The target is a DUF192 domain-containing protein from Nanoarchaeota, and the sequence used here may be just one domain of it. The binding site is a largely hydrophobic surface made of a short helix, neighboring strands and several phenylalanine-rich loops, with a few charged side chains among them.

Target sequence: MDIQNSRNKIYVLRGIKASIGVMFKKIKEGEIYVLDLGKEKFEIIHTFFCLKPLDIVILDEKLNIIEVHRKVPPFRFIFPKKSFRYVVEGINLDIDRISEEVQSSLVS

The starting design is a helical minibinder of 84 residues: ELSVEVVIEAARELIRYIRSNKELADYYEEEEAEESIRFNAEALRELERRNPGKAELYARLALAHLRRLMRIIEEDEEEEEEEQ

The two are predicted to dock like this:
């Protein structure tokens, strides 16, 4: 039984899973996916093969918010203007708490 | 000639790569993956009817990304085999 995240489930994806991201998944409200690219770099972010509009928050290595994109439809692209390390994806994300939630998920 | 069908074929091939990889095989539900493919195929066909230039651009980017993912999975599998 996972008591830590009974209200929200935070999934940290690394390696190949971070590259696949949430493609082919039906994300539910209350699920937060943190895609850790491993280092800061420039990457195109996309919503290919997603089934629902997604909130997408882009973070640098220090967890500062670089960009916030709300309700991005499937089959779209985002061209970030700065290098970044983390991409947070979900439905109705609480922007004011994202850096804290991500930091907490990475430490534990 | 970069059509919706080429992108969809590449997506189905990526699913086969994911299914064949023991670390990724349970990453998604098959029914949801098929639904996502059908939904995105129709979205791209609709875009093609309304804006063929943008549809071609998006198809090229999608195909490049799908092929990149398959290469990443293939390289990971080759490294594991060599270390055995």
């Amino acid at each position: 039984m996972d008591i830590q995240n009974s209200r929200n489930k935070i999934y940290v994806l690394r390696g190949i899973k971070a590259s696949i991201g949430v493609m082919f998944k039906k994300i539910k409200e209350g699920e937060i996916y943190v895609l850790d690219l491993g280092k800061e770099k420039f990457e195109i972010i996309h919503t290919f093969f997603c089934l629902k509009p997604l909130d997408i928050v882009i973070l640098d290595e220090k967890l500062n918010i670089i960009e916030v994109h709300r309700k991005v439809p499937p089959f779209r692209f985002i061209f970030p203007k700065k290098s970044f390390r983390y991409v947070v994806e979900g439905i109705n994300l609480d922007i004011d708490r994202i850096s804290e939630e991500v930091q907490s998920s990475l430490v534990s | 000639e970069l059509s919706v069908e080429v992108v969809i074929e590449a997506a189905r091939e990526l699913i086969r790569y994911i299914r064949s990889n023991k670390e990724l095989a349970d990453y998604y539900e098959e029914e949801e993956a098929e639904e996502s493919i059908r939904f995105n195929a129709e979205a791209l066909r609709e875009l093609e009817r309304r804006n063929p230039g943008k549809a071609e651009l998006y198809a090229r980017l999608a195909l490049a990304h799908l092929r990149r993912l398959m290469r990443i999975i293939e390289e990971d599998e080759e490294e594991e085999e060599e270390e055995q």

All structures and effects described here come from computation, and none has been measured at the bench. Each trial modifies the current lead, which at first is the starting design.

The first trial changes Glu23 to Ala and Leu66 to Trp, and predicted binding worsens. Position 23 only grazes the target's Lys17 either way. In helix 4, Trp66 keeps the leucine's contact with the target's Phe49 and adds Phe48, but the binder's Leu69 loses the target's Met23. The large indole may be displacing its neighbors.

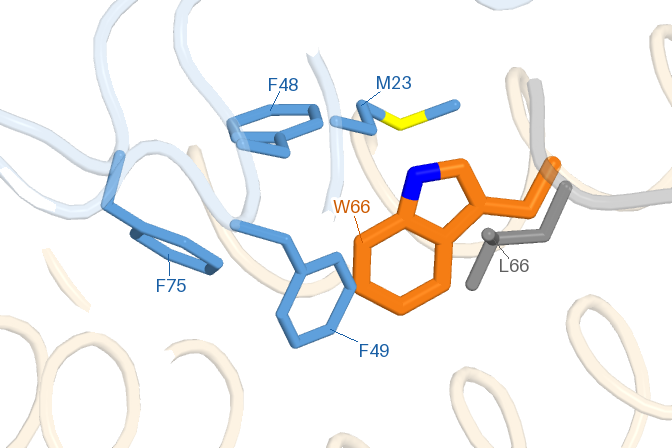
Leu66 to Trp beside the target's Met23, Phe48, Phe49 and Phe75, with the old side chain in gray, the new one in orange and target residues in blue. Throughout, dashed lines are the polar contacts of just the one model drawn; the description keeps to bonds found in a majority of the models.

The variant with Tyr58 to Arg and Ala62 to Met roughly keeps its predicted affinity. Arg58 hydrogen-bonds to the backbone of the target's Phe75, but gives up Phe77 and sits near the like-charged Arg76. Met62 adds the target's Phe49 to the alanine's partners, Phe48 and Phe75. Gains and losses may cancel, and the starting design remains the current lead.

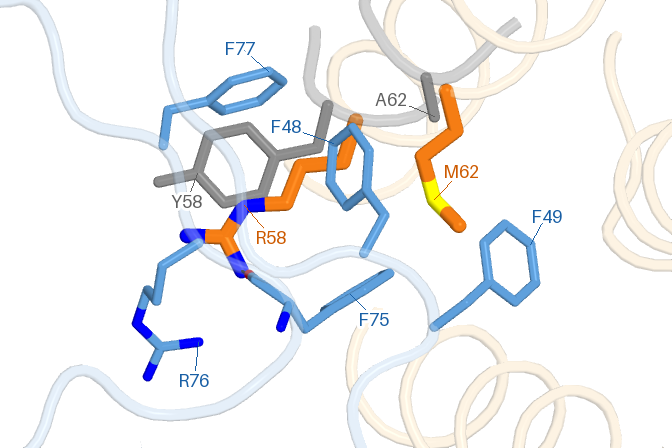
Tyr58 to Arg and Ala62 to Met, with the target's Phe48, Phe49, Phe75, Arg76 and Phe77.

Next come Ile18 to Val, His65 to Tyr, Arg68 to Asn and Asp76 to Leu, whose computed effect is to weaken binding. Tyr65 keeps the hydrogen bond to the target's His46 and reaches Met23 and the Ser19 backbone, while Leu76 stays against Ile16. However, Val18 draws back from the target's Ile20, and Asn68 cannot replace the salt bridge to its Glu43. These losses plausibly outweigh the additions.

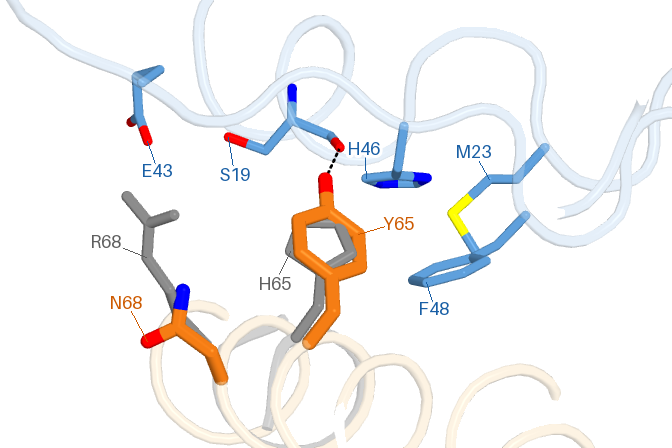
His65 to Tyr and Arg68 to Asn, with the target's Ser19, Met23, Glu43, His46 and Phe48.

Modelled binding with Ser36 to Ala and Asn40 to Phe worsens sharply, and the binder can no longer be placed reliably. In helix 3, Ser36 had rested against the target's Phe24 and Leu51, and Asn40 had hydrogen-bonded to the backbone of Phe49 and Cys50. A phenyl ring cannot make those bonds and may be too bulky, though the alanine could share the blame.

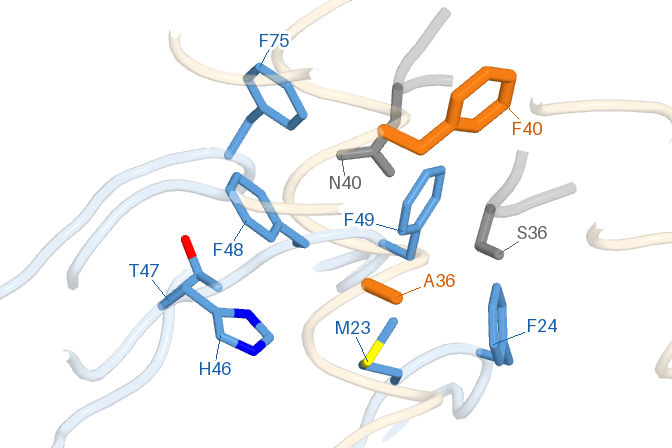
Asn40 to Phe and Ser36 to Ala, laid onto the earlier design's pose, near the target's Phe24, Phe48, Phe49 and Phe75.

The variant carrying Ala43 to Tyr and Ala62 to Leu gains predicted affinity. Ala43 had no lasting contact, whereas the tyrosine lies against the target's Phe48 and Phe75. Leu62 keeps the target's Phe48 and trades Phe75 for Phe77. Together they appear to fill space around this aromatic cluster, even though the binder's Asn40 loses its bond to the target's Cys50. This becomes the current lead.

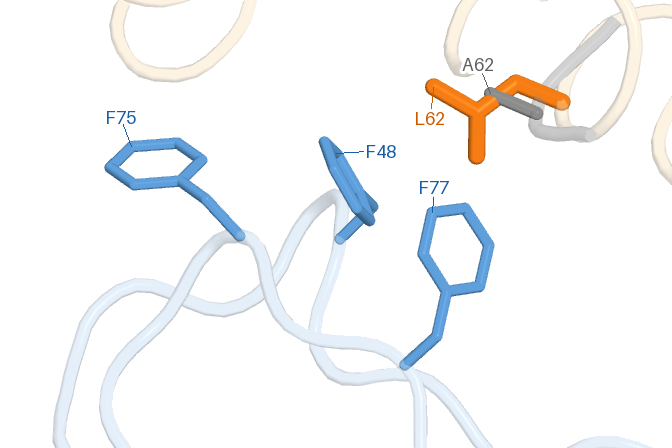
Ala62 to Leu among the target's Phe48, Phe75 and Phe77.

What Tyr28 to Val, Phe39 to Glu, Tyr43 to Ile and Tyr58 to Arg are predicted to do to binding is weaken it. Val28, in a binder loop, touches the target's Phe24 but abandons Ile20, Lys25 and a hydrogen bond to the Gly21 backbone. Glu39 loses the target's Pro74 and Phe75, Ile43 loses Phe48, and Arg58 again approaches Arg76. Stripping so many rings probably leaves the hydrophobic surface poorly covered.

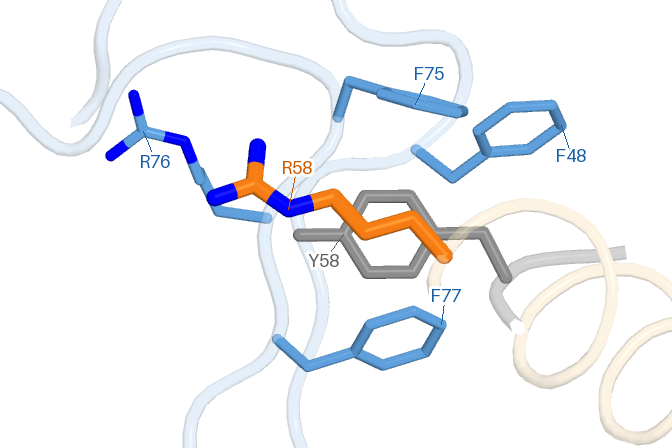
Tyr58 to Arg, with the target's Phe48, Phe75, Arg76 and Phe77.

Computed binding with Leu44 to Asn and Ile72 to Lys worsens greatly. Both original residues only brush the target, and Lys72 actually gains contact with its Ile16 and a hydrogen bond to Ser19. Elsewhere, the binder's Tyr43 loses the target's Phe48, and Glu32 loses its bond to the target's Lys26 backbone. The original hydrophobic side chains may help hold the binder's helices in position.

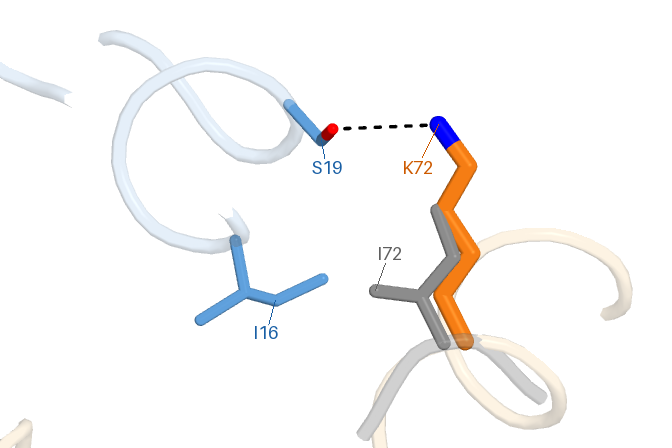
Ile72 to Lys beside the target's Ile16 and Ser19.

The Ala33 to His, Leu69 to Met variant loses predicted affinity. His33 still meets the target's Phe24, and Met69 still meets Ser19, Ile20 and Met23. The binder's Ile37 loses the target's Phe24, which might reflect crowding, but the contacts offer little explanation.

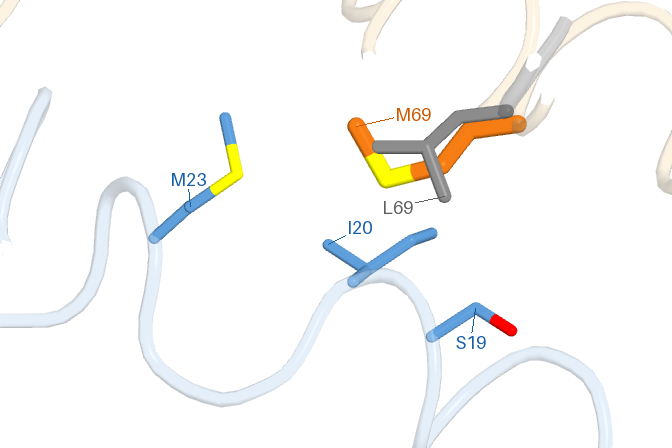
Leu69 to Met, with the target's Ser19, Ile20 and Met23.

The modelled effect of Tyr27 to Phe and Ile72 to Leu is to strengthen binding. In helix 2, Phe27 keeps the tyrosine's contacts with the target's Leu13, Lys17 and Lys25, and Leu72 remains marginal. The gains are nearby: the binder's Leu24 reaches the target's Ile20, and Tyr28 hydrogen-bonds to the target's Lys17 backbone. Helix 2 may be seating better, and both substitutions pass into the current lead.

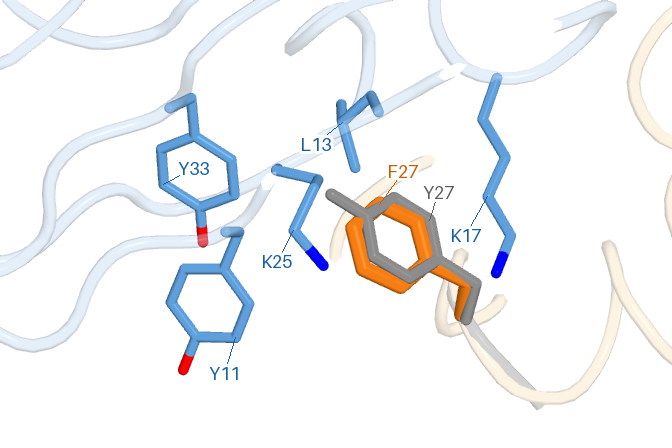
Tyr27 to Phe, with the target's Tyr11, Leu13, Lys17, Lys25 and Tyr33.

Predicted binding with Leu24 to Asp, Glu32 to Gln, Ala33 to Ser and Arg68 to Tyr is far worse. Gln32 and Ser33 preserve the old contacts with the target's Lys26 and Phe24. Asp24 exchanges packing against the target's Ile16, Lys17 and Ile20 for a salt bridge to Lys17, and Tyr68 forfeits the bridge to Glu43. Those two changes are the likelier causes.

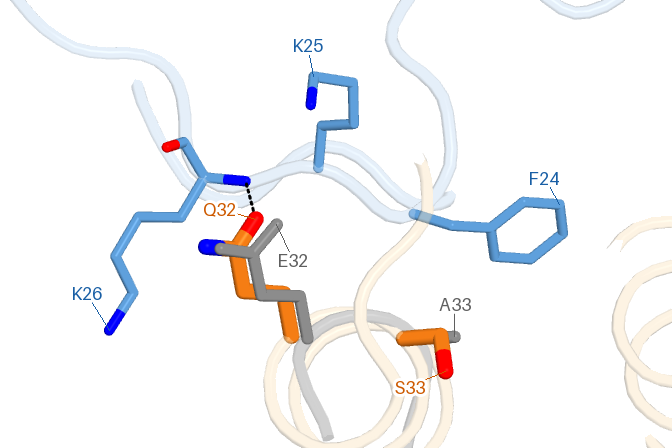
Glu32 to Gln and Ala33 to Ser, with the target's Phe24, Lys25 and Lys26.

The variant combining Ile15 to Val, Phe39 to Trp, Leu69 to Val and Asp76 to Glu gains computed affinity. Trp39 presents a broader ring to the same target residues, Leu51, Pro74 and Phe75, while Val15 stays on Phe24 and Glu76 on Ile16. Val69 releases the target's Met23, and the binder's His65 gains a hydrogen bond to the target's Ser19 backbone, perhaps because helix 4 settles closer. No single substitution can be credited, and all four enter the current lead.

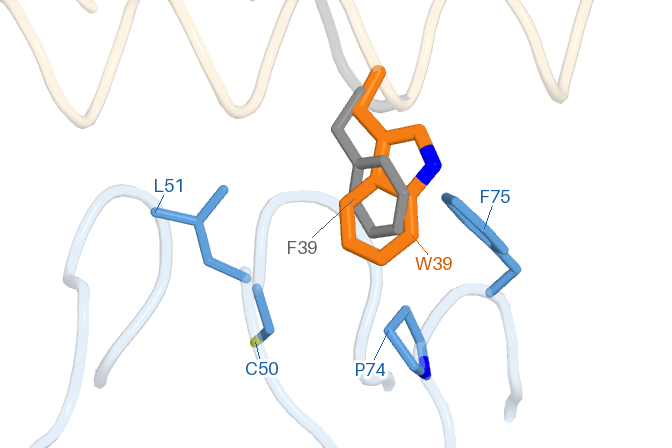
Phe39 to Trp, with the target's Cys50, Leu51, Pro74 and Phe75.

What Ser36 to Thr and Ile73 to Leu do to modelled binding is weaken it. Thr36 retains the target's Phe24, Phe49 and Leu51, and Leu73 retains Ile16. Farther off, the binder's Glu23 and Tyr28 lose their polar links to the target's Lys17. An extra methyl in a snug spot could shift the binder, but the contacts leave the cause open.

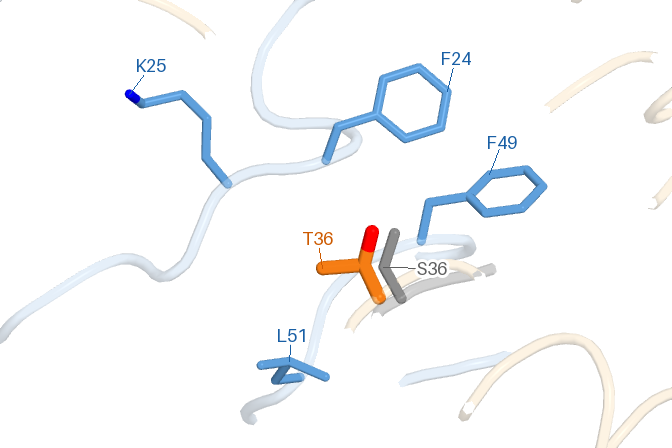
Ser36 to Thr, with the target's Phe24, Lys25, Phe49 and Leu51.

Binding with Leu24 to Asp and Ala33 to Val is predicted to worsen. Val33 stays against the target's Phe24. Asp24 again pairs with the target's Lys17 at the expense of Ile16, and the binder's Glu23 and Phe27 both lose that lysine. The new salt bridge seems merely to replace an existing one while sacrificing hydrophobic contact.

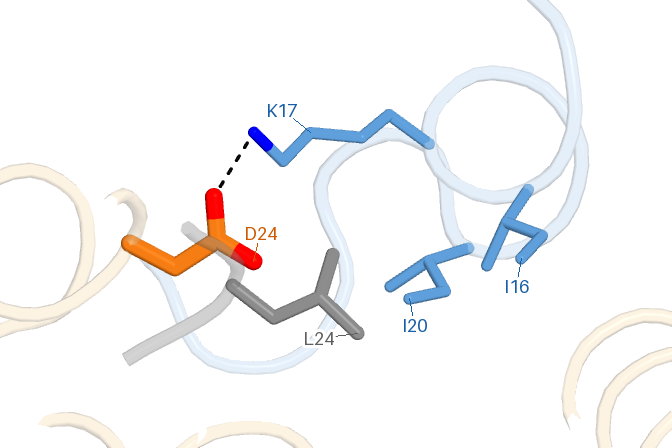
Leu24 to Asp, with the target's Ile16, Lys17 and Ile20.

The Phe27 to Tyr, Glu76 to Leu variant loses a great deal of predicted affinity. Leu76 touches the target's Ile16 just as the glutamate did. Tyr27 keeps the target's Leu13 and Lys25 but loses Lys17, as do the binder's Glu23 and Tyr28. This fits the idea that the hydroxyl unsettles helix 2, although leucine at 76 has also appeared in an earlier weakened variant.

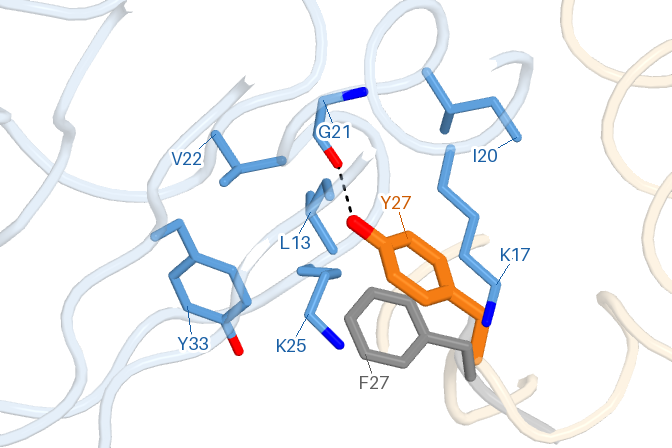
Phe27 to Tyr, with the target's Leu13, Lys17, Ile20, Gly21, Lys25 and Tyr33.

The computed effect of Glu23 to Ala, Tyr43 to Asn, Leu44 to Ala and Ile73 to Met is to weaken binding severely. Ala23 loses the salt bridge to the target's Lys17, and Asn43 loses both Phe48 and Phe75. Ala44 remains peripheral, and Met73 keeps the target's Ile16. The binder's Leu62 also leaves the target's His46 and Phe77, suggesting that the packing around the aromatic cluster comes loose.

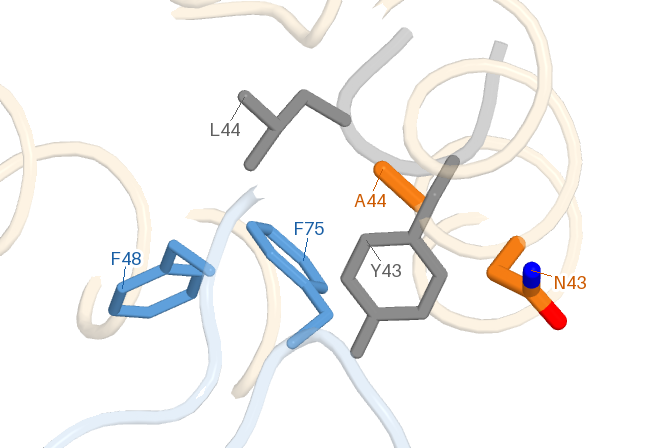
Tyr43 to Asn and Leu44 to Ala beside the target's Phe48 and Phe75.

Modelled binding with Phe27 to Glu and His65 to Arg worsens. Glu27 forms salt bridges with the target's Lys17 and Lys25, but loses Leu13 and the main-chain bond to Lys25. Arg65 reaches the target's Glu43 and Ile44 backbone while leaving Ser19, Met23 and His46. Exposed charge pairs probably repay less than the fitted rings they replace.

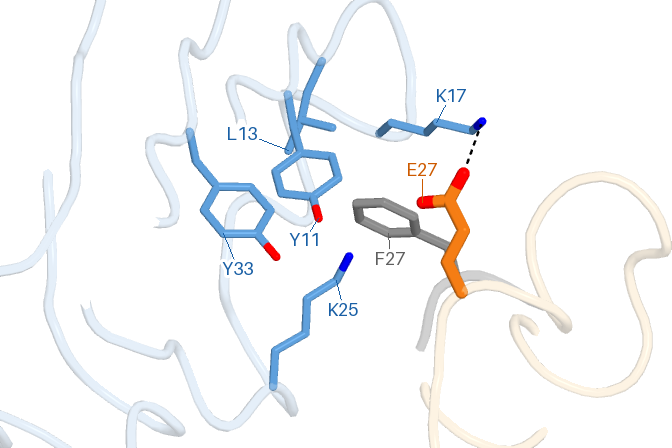
Phe27 to Glu, with the target's Tyr11, Leu13, Lys17, Lys25 and Tyr33.

The variant with Glu23 to Asp and His65 to Leu loses computed affinity. Asp23 appears too short to maintain the salt bridge to the target's Lys17. Leu65 cannot hydrogen-bond to the target's Ser19 or His46, and only skims His46 and Phe77.

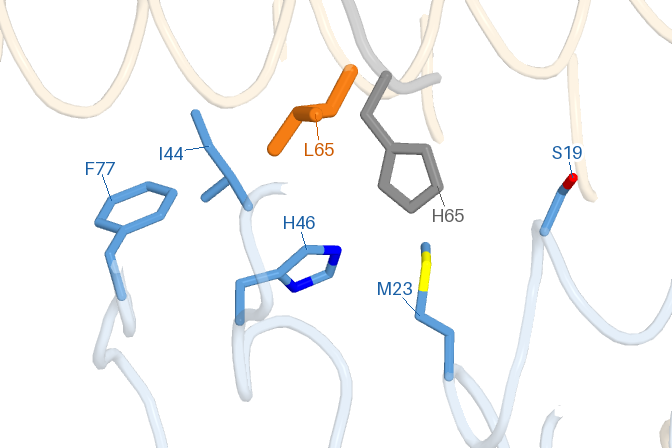
His65 to Leu, with the target's Ser19, Met23, Ile44, His46 and Phe77.

The best design overall is therefore the one from the eleventh trial. It carries Ile15 to Val, Tyr27 to Phe, Phe39 to Trp, Ala43 to Tyr, Ala62 to Leu, Leu69 to Val, Ile72 to Leu and Asp76 to Glu. Its interface is modelled with confidence, and its predicted binding is far better than that of the starting design.

Final sequence: ELSVEVVIEAARELVRYIRSNKELADFYEEEEAEESIRWNAEYLRELERRNPGKAELYARLLLAHLRRVMRLIEEEEEEEEEEQ

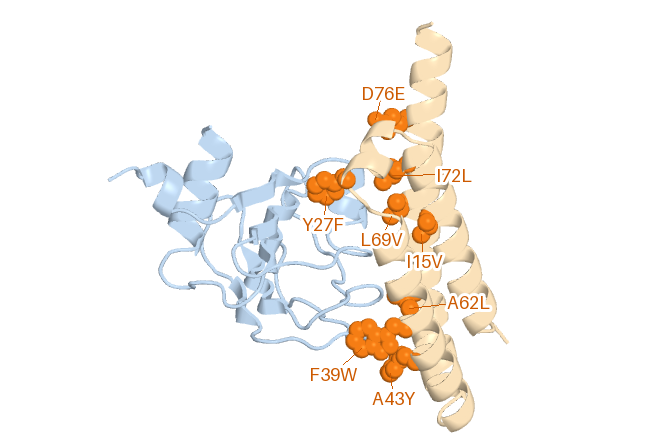
The final complex, with the target in pale blue, the binder in pale orange and the side chains that differ from the start as orange spheres.

The predictions favor a binder that covers the target's Phe48, Phe75 and Phe77 and nearby Leu51 and Pro74 with large aromatic or hydrophobic side chains, here Trp39, Tyr43, Tyr58 and Leu62. Around the target's Phe24 and Phe49 they favor compact residues, namely Ala33, Ser36 and Asn40, the last bonding to the target's backbone. At the target's Ile16 and Lys17, the preferred arrangement is binder Leu24 and Phe27 for packing, Tyr28 for backbone hydrogen bonds and Glu23 for a salt bridge. On helix 4, His65 suits the target's Ser19 and His46, and Arg68 suits its Glu43.

Since every trial combines substitutions, these single-position preferences remain inferences. The predictions argue against adding bulk at binder positions 33, 36, 40 and 66, against polar replacements at 44 and 72 despite their slight target contact, and against trading well-packed hydrophobic side chains for new charges.